The surface this nanobody covers belongs to a DNA-binding helix-turn-helix protein from Bacillota. It is built mostly from helices, with hydrophobic side chains set among amides and charged groups.

Target sequence: MKNLKALMTKKNITQINLSVQIGVTQETISAYLNNKAKPSADTLIKIADYLNTTTDYLLERTDIDYSINNAFSSSLPQDELQLLDKYRNLSTIDKAKINSYIDGLNDK

Starting nanobody: QVQLVESGGGLVQPRGSLRLSCAASGFVYLIRTTSWYRQAPGKEREMVSTIFFRVDSTNYSDSVKGRFTISRDNAKNTVYLHMNSLKPEDTAVYYCNARGPLGSPWGQGTQVTVSS

Computed backbone of the complex, before any changes:
Amino acid sequence: MKNLKALMTKKNITQINLSVQIGVTQETISAYLNNKAKPSADTLIKIADYLNTTTDYLLERTDIDYSINNAFSSSLPQDELQLLDKYRNLSTIDKAKINSYIDGLNDK
Amino acid sequence: QVQLVESGGGLVQPRGSLRLSCAASGFVYLIRTTSWYRQAPGKEREMVSTIFFRVDSTNYSDSVKGRFTISRDNAKNTVYLHMNSLKPEDTAVYYCNARGPLGSPWGQGTQVTVSS
Repeated sequence: MKNLKALMTKKNITQINLSVQIGVTQETISAYLNNKAKPSADTLIKIADYLNTTTDYLLERTDIDYSINNAFSSSLPQDELQLLDKYRNLSTIDKAKINSYIDGLNDK
Repeated sequence: QVQLVESGGGLVQPRGSLRLSCAASGFVYLIRTTSWYRQAPGKEREMVSTIFFRVDSTNYSDSVKGRFTISRDNAKNTVYLHMNSLKPEDTAVYYCNARGPLGSPWGQGTQVTVSS
């Protein structure tokens, strides 16, 4: 798992640190890195969420780390982050109303 | 931004119990994990417990397994650490840390003191 190894090096996260967080042994992390074992789906999600990456990047289905830290935190202004929080707290019906209103503004 | 505030620390006798709270505010729906760490005087900060929100899974250090329980209340955006069977070795400042796409903020810490 070359992408996992590269990401751990970039973030200065040791095999011991990752093993403690994920709840596996250091030997298990080494086995993942050397392709001697494969993580379960749940373990893969835990690794992705702890490292703020995607399962596609960890599984080498892409060579591009779509790190949310780089895309969201650096590209979204504070008012857009607040808008997302407000939207998430709406009911399904009220979300549909908001989407329809935005569509209407764009169609003029 | 996400802000974290710990509470619930205090002085307790051995074999006592405490519940720590880590209340999150701000853009909380993007939090992926929350962890409790502790730091005793003269020691490095160590992981105590982590909850993974998207797989609903928990993990504990060996020193606290069977005694501590991490849980969350999504309605209150709060993660708890239920500490039972406390020992003098558990005396430390306890910190919560959230991880997600908007960063990895820390709380201010709350003191837990178990009398010897």

Residues are numbered sequentially along each chain, not by an antibody scheme. Every structure and outcome here is a computer prediction, and none has been measured.

At the start, the binder's CDR2 loop lies over target Ile22, Asp42, Ile45, Lys46 and Asp49, while its framework meets Val20 and Gln21. CDR1 reaches Asp49 and the target's Gln78 to Arg88 stretch, and CDR3 runs past Tyr50, Asn52 and Ile68. Each mutant is made from, and compared with, the best design so far, called the parent. Swaps always refer to binder residues.

## Mutant 1: positions 52 and 55

With Phe52Leu + Val55Ile, computed binding goes down sharply. In the parent, Phe52 rests against target Ile22 and Lys46, and Val55 sits among Asp42, Ile45 and Lys46. The mutant cannot be placed reliably on the target. Both swaps preserve hydrophobicity, which suggests that shape matters here, though either the lost ring or the added carbon could be responsible.

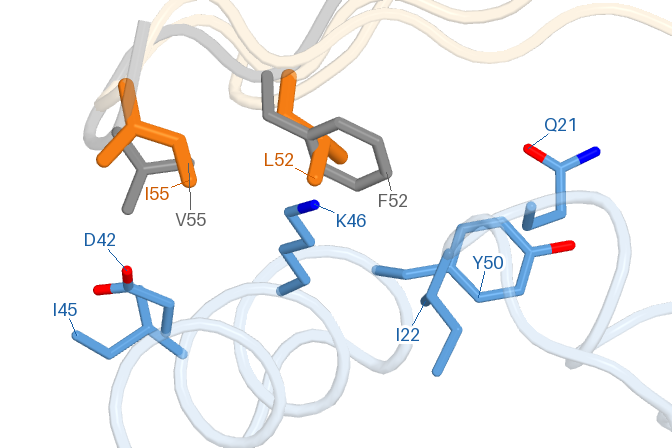
Phe52Leu + Val55Ile near target Ile22, Ile45 and Lys46, with old side chains gray, new ones orange and target residues blue. Throughout, dashed lines are the polar contacts of just the one model drawn; only those that persist from model to model count as bonds in the text.

## Mutant 2: along CDR2

Arg54Asn + Val55Pro + Asn59His ranks far lower, and again no dependable complex emerges. The parent's Arg54 forms a salt bridge with target Asp49, and its Asn59 hydrogen-bonds to the backbone of Val20 and Gln21. Asparagine cannot supply arginine's charge, and proline may distort the loop at Val55, but the three effects cannot be separated.

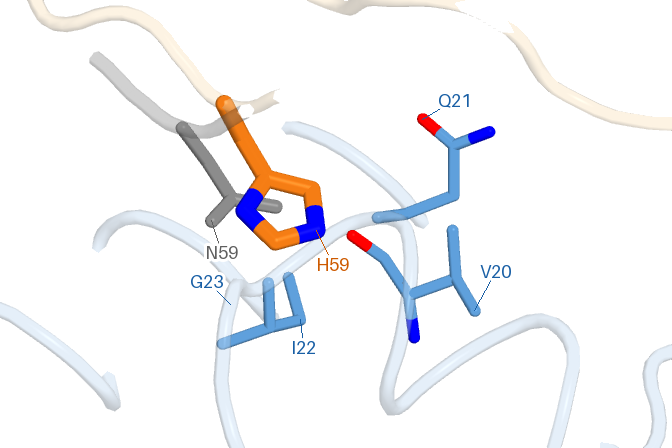
Asn59His beside target Val20, Gln21, Ile22 and Gly23.

## Mutant 3: positions 57 and 101

Ser57Asp + Pro101Phe is predicted to strengthen binding. Ser57's hydrogen bond to target Lys46 becomes a salt bridge from Asp57, a natural pairing of opposite charges. In CDR3, Pro101's contact with Ile68 gives way to a bond from the Phe101 backbone to Asn52. The binder's backbone also gains bonds to Asn69, from Leu30 and Gly100, and to Asn70, from Leu102. Either swap could account for the gain, and this mutant becomes the parent.

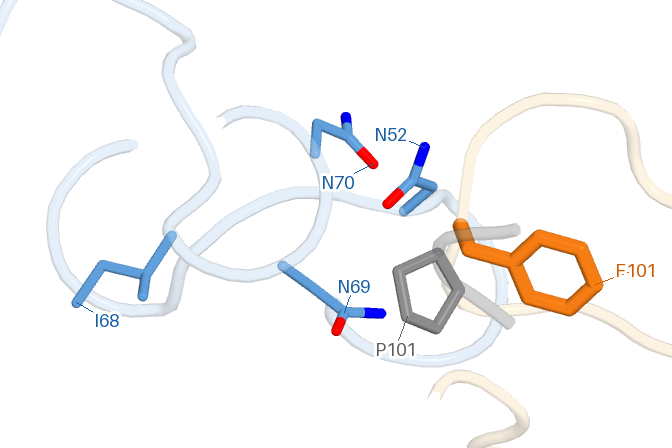
Pro101Phe near target Asn52, Ile68, Asn69 and Asn70.

## Mutant 4: the CDR3 tip

Gly100Gln + Phe101Asn is expected to be a weaker binder. The Gly100 backbone bonds to target Asp49 and Asn69, whereas Gln100 only grazes Asn52. Asn101 lies against Asn69 and Asn70 instead of bonding to Asn52. Binder Arg32 gains a salt bridge with Asp49, but the bonds from Leu30 and Leu102 disappear. Glycine may allow a close backbone approach that a side chain obstructs.

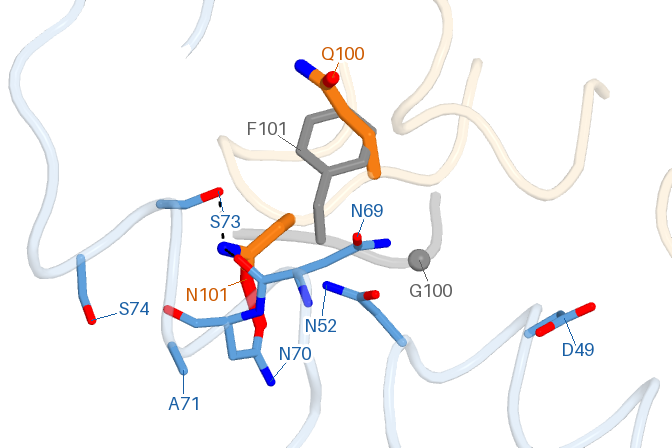
Gly100Gln + Phe101Asn with target Asp49, Asn52, Asn69 and Asn70.

## Mutant 5: two glycines

Computed binding goes down with Gly26Ser + Gly100Arg. Position 26 gives up a marginal contact with target Asp85. Arg100 forms a salt bridge to that same aspartate, but the binder settles differently: CDR3 takes over Leu81 and Arg88 from CDR1, and the former backbone bonds at position 100 are gone. The result fits a preference for glycine at 100, although neither replacement of it comes alone.

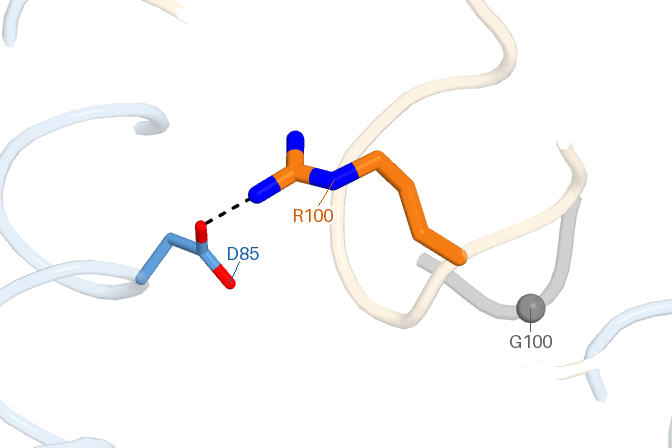
Gly100Arg and target Asp85, with the old binder laid onto the new pose.

## Mutant 6: across the three loops

Leu30Gly + Phe52Gly + Phe101Met ranks far lower, with no trustworthy binding geometry. In the parent, Leu30 touches target Asn69 and Ser73, Phe52 covers Ile22 and Lys46, and the Phe101 backbone bonds to Asn52. Stripping two large side chains down to glycine probably removes buried surface and loosens the loops.

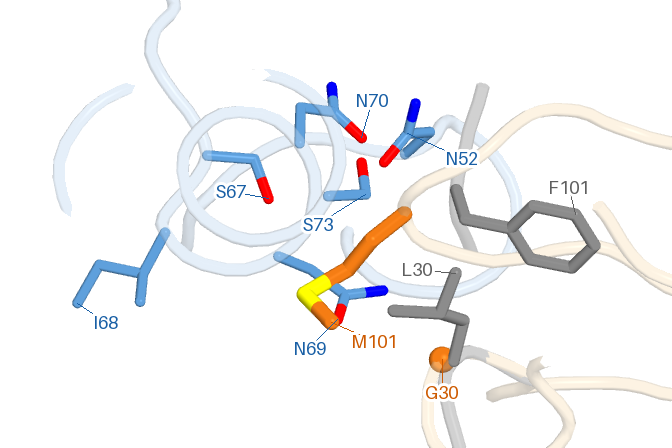
Leu30Gly + Phe101Met laid onto the parent's pose, near target Asn52, Asn69 and Ser73.

## Mutant 7: position 32

On its own, Arg32Thr is predicted to weaken binding. Arg32 lies against target Asp49 and hydrogen-bonds to Asn69, while Thr32 keeps only the Asp49 contact. Binder Leu30 and Gly100 also lose their bonds to Asn69, though Gly100 finds Asn52. Arginine's reach, and perhaps its positive charge beside an aspartate, seem useful here.

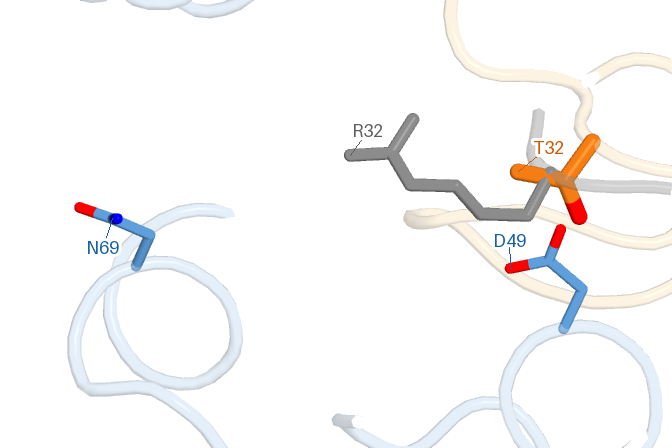
Arg32Thr with target Asp49 and Asn69.

## Mutant 8: position 27

Phe27Pro ranks lower than the parent. The CDR1 ring of Phe27 leans on target Leu81, and proline makes no lasting contact in its place. Binder Tyr29 also leaves Arg88, and Leu102 loses its bond to Asn70. The cost may come from the missing hydrophobic contact or from proline's constraint on the backbone.

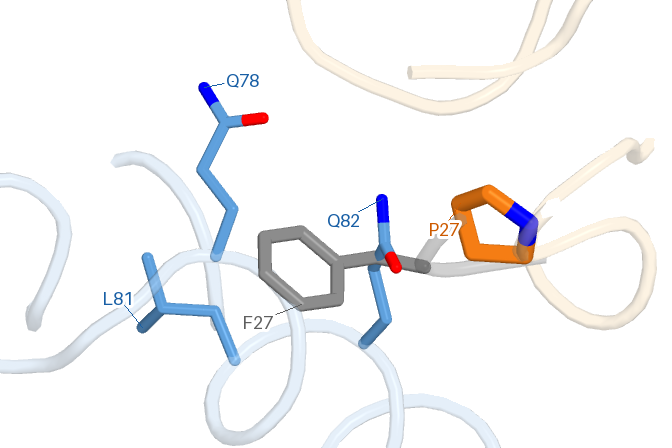
Phe27Pro near target Gln78, Leu81 and Gln82.

## Mutant 9: position 33

Computed binding goes up with Thr33Val, which is carried into the new parent. Both residues sit against target Asp49, and the only other difference is that binder Tyr29 leaves Arg88, so the contacts do not explain the gain. Valine has threonine's shape with a methyl in place of the hydroxyl. It may be easier to bury where that hydroxyl has no bonding partner on the target.

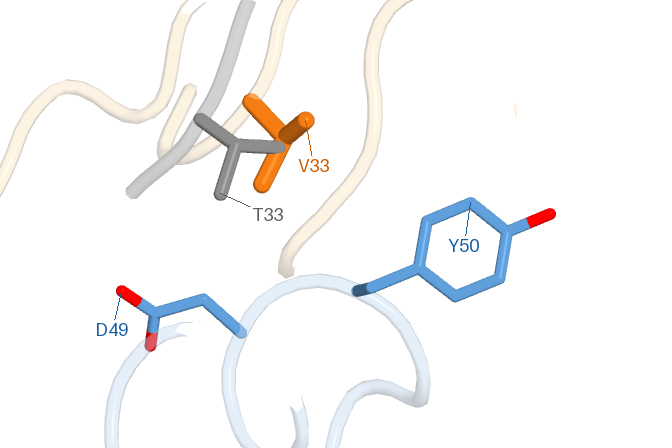
Thr33Val beside target Asp49 and Tyr50.

## Mutant 10: position 102

Leu102Ile leaves computed binding about level, so the parent stays. Leu102 skims target Asn52, Asn70 and Ser74, while Ile102 touches Asn70 and bonds to it through the backbone. This polar edge seems to make little distinction between the two isomers.

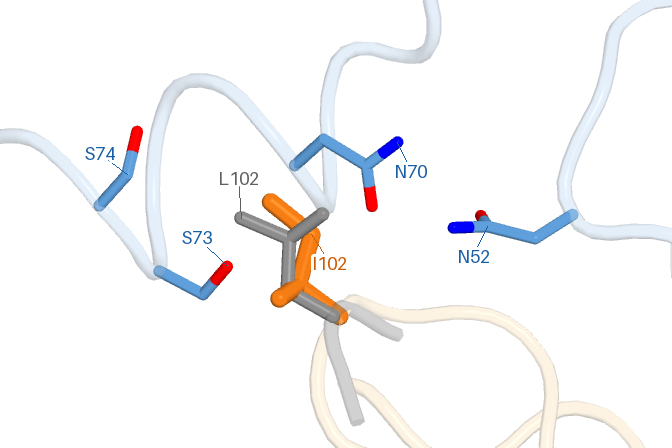
Leu102Ile near target Asn52, Asn70, Ser73 and Ser74.

## Mutant 11: position 28

Val28Thr ranks about even with the parent and is not kept. Neither side chain engages the target consistently. Exchanging methyl for hydroxyl probably matters little at a CDR1 position outside the interface.

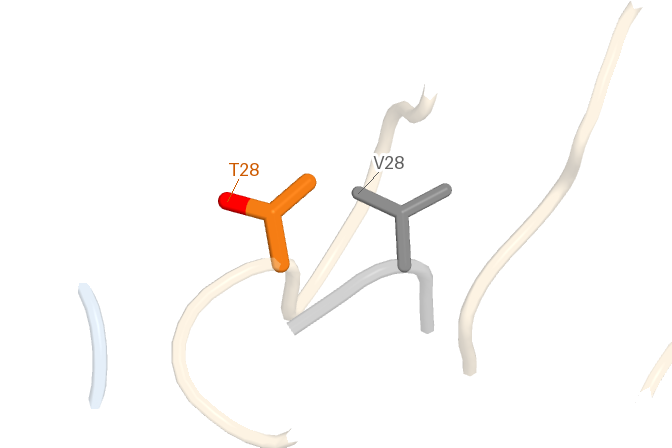
Val28Thr, with no target residue close enough to draw.

## Mutant 12: positions 29 and 32

Tyr29Phe + Arg32Asn is expected to be a weaker binder. Tyr29 touches target Gln82 and Asp85, but Phe29, lacking the hydroxyl, holds neither. Asn32 still meets Asp49, and the backbone bond to Asn52 passes from binder Phe101 to Gly100. As with threonine, a short neutral residue at 32 accompanies a loss, though position 29 may contribute.

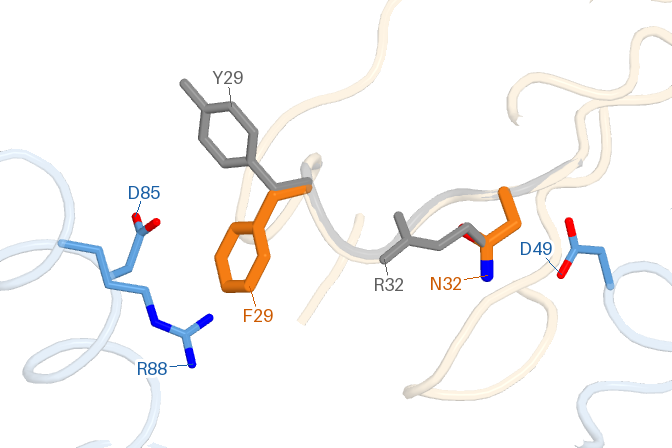
Tyr29Phe + Arg32Asn with target Asp49, Asp85 and Arg88, the old binder laid onto the new pose.

## Mutant 13: position 99

With Arg99Lys, computed binding goes down. Arg99 lies along target Tyr50 and hydrogen-bonds to its backbone. Lysine keeps the contact and the charge but loses the bond, which suggests that positive charge alone is not what this site rewards.

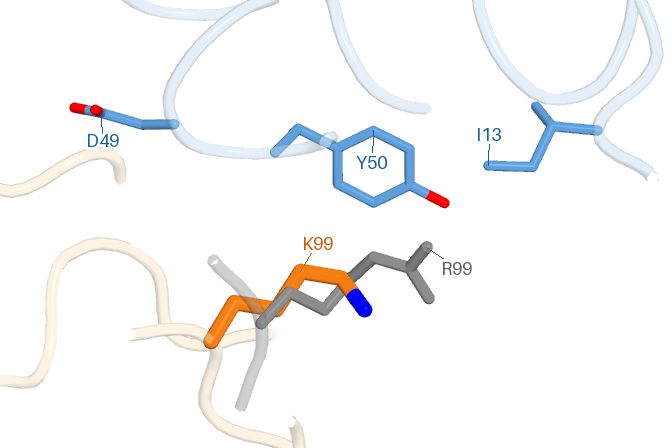
Arg99Lys near target Ile13, Asp49 and Tyr50.

## Mutant 14: position 59

Asn59Ala makes no appreciable difference to predicted binding, and the parent is retained. Asn59's hydrogen bond to the target's Val20 backbone is replaced by faint contacts from Val20 to Gly23, and binder Arg99 loses its bond to Tyr50. These bonds appear dispensable here, perhaps because water can substitute for them.

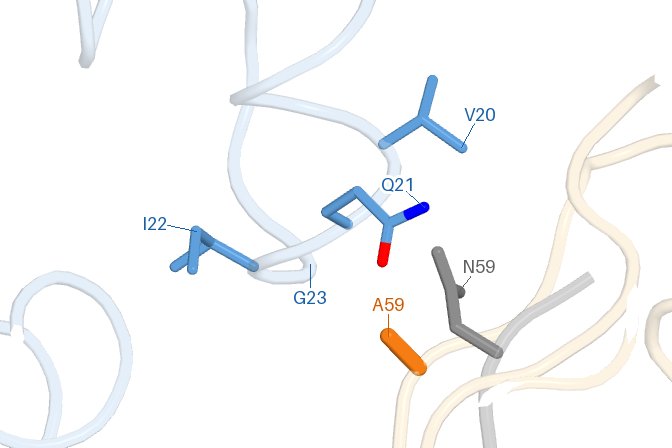
Asn59Ala beside target Val20, Gln21, Ile22 and Gly23.

## Mutant 15: positions 33, 52 and 101

Val33Tyr + Phe52Gln + Phe101Ser is predicted to weaken binding greatly. The bulky Tyr33 spreads from target Asp49 onto Gln21 and Tyr50. Gln52 bonds to the Gln21 backbone but abandons Ile22, and Ser101 lacks the bond to Asn52. The binder moves as well: framework Tyr37 switches from Gln21 to Tyr50, and Val55 leaves Asp42 and Ile45. The new contacts apparently cannot make up for the disrupted CDR2 fit.

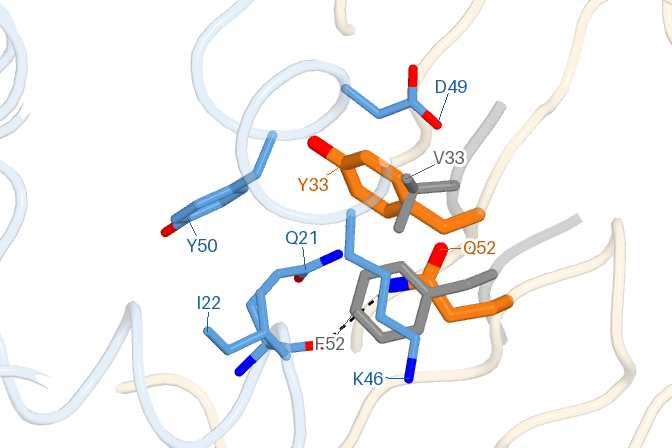
Val33Tyr + Phe52Gln with target Gln21, Ile22, Lys46, Asp49 and Tyr50.

## Mutant 16: positions 99, 101 and 102

Arg99Glu + Phe101Pro + Leu102Ile ranks higher and becomes the parent. Glu99 gives up the bond to target Tyr50 and only brushes it and Asp49. The restored Pro101 returns to Ile68, Ile102 skims Asn69, and binder Asp57 adds close contact with Lys46.

These contacts do not clearly explain the gain. Leu102Ile was neutral alone, which points toward the other swaps or their combination. Proline may brace CDR3 in a way that makes the arginine unnecessary.

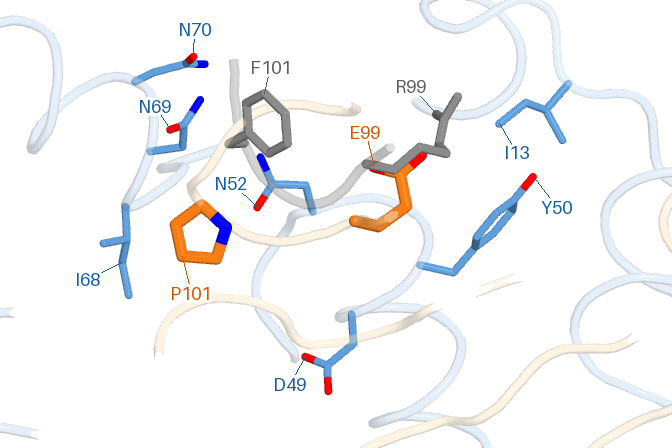
Arg99Glu + Phe101Pro near target Asp49, Tyr50, Asn52 and Ile68.

## Mutant 17: positions 28 and 53

Val28Thr + Phe53Tyr sends computed binding down. Neither position holds the target before or after, yet the binder repositions, with Arg32 gaining a salt bridge to target Asp49 and Arg54 lying against Ile45 and Asp49. Val28Thr was neutral in an earlier parent, so an indirect effect of Tyr53 on CDR2 is plausible, but the contacts leave the cause unclear.

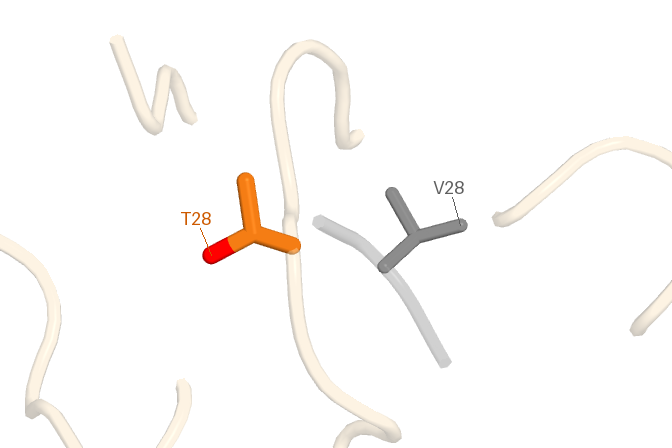
Val28Thr with the old binder laid onto the new pose and no target residue close enough to draw.

## The resulting design

Mutant 16 is the best overall and ranks far higher than the start, although confidence in its modelled interface is only moderate. It carries Thr33Val + Ser57Asp + Arg99Glu + Leu102Ile.

Final nanobody: QVQLVESGGGLVQPRGSLRLSCAASGFVYLIRVTSWYRQAPGKEREMVSTIFFRVDDTNYSDSVKGRFTISRDNAKNTVYLHMNSLKPEDTAVYYCNAEGPIGSPWGQGTQVTVSS

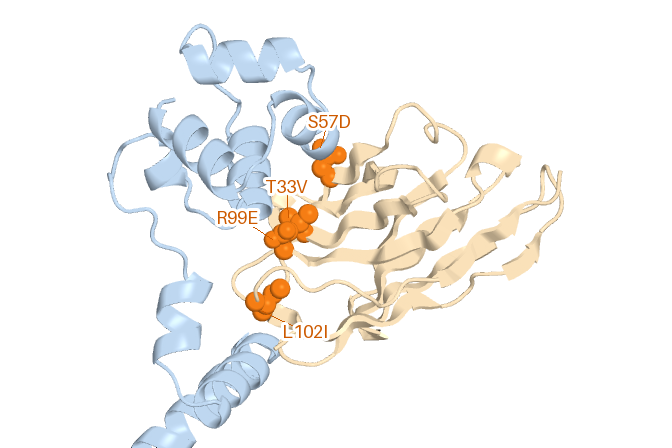
The final complex, with the target pale blue, the binder pale orange and side chains that differ from the start as orange spheres.

## What the target asks of a binder

The predictions favor a snug hydrophobic fit over target Ile22, Ile45 and Lys46, supplied by binder Phe52 and Val55. Every mutant altering either ranks far lower, though always with several swaps at once. Complementary charges flank this core, with binder Asp57 facing Lys46 and Arg54 facing Asp49. Also beside Asp49, the predictions prefer the long Arg32 and the small, nonpolar Val33.

Target Gln21 takes hydrogen bonds from binder Ser35, Tyr37 and Thr50, with Met47 alongside. In CDR3, the favored arrangement is Gly100 bonding through its backbone to Asn52 and Pro101 resting on Ile68. Positions 28, 59 and 102 tolerate the single swaps tried.

The predictions argue against reshaping the CDR2 core, shortening Arg32, adding a side chain at 100, or placing proline at 27 or lysine at 99. They also caution against prizing a new salt bridge or hydrogen bond when it comes with displacement of the rest of the interface.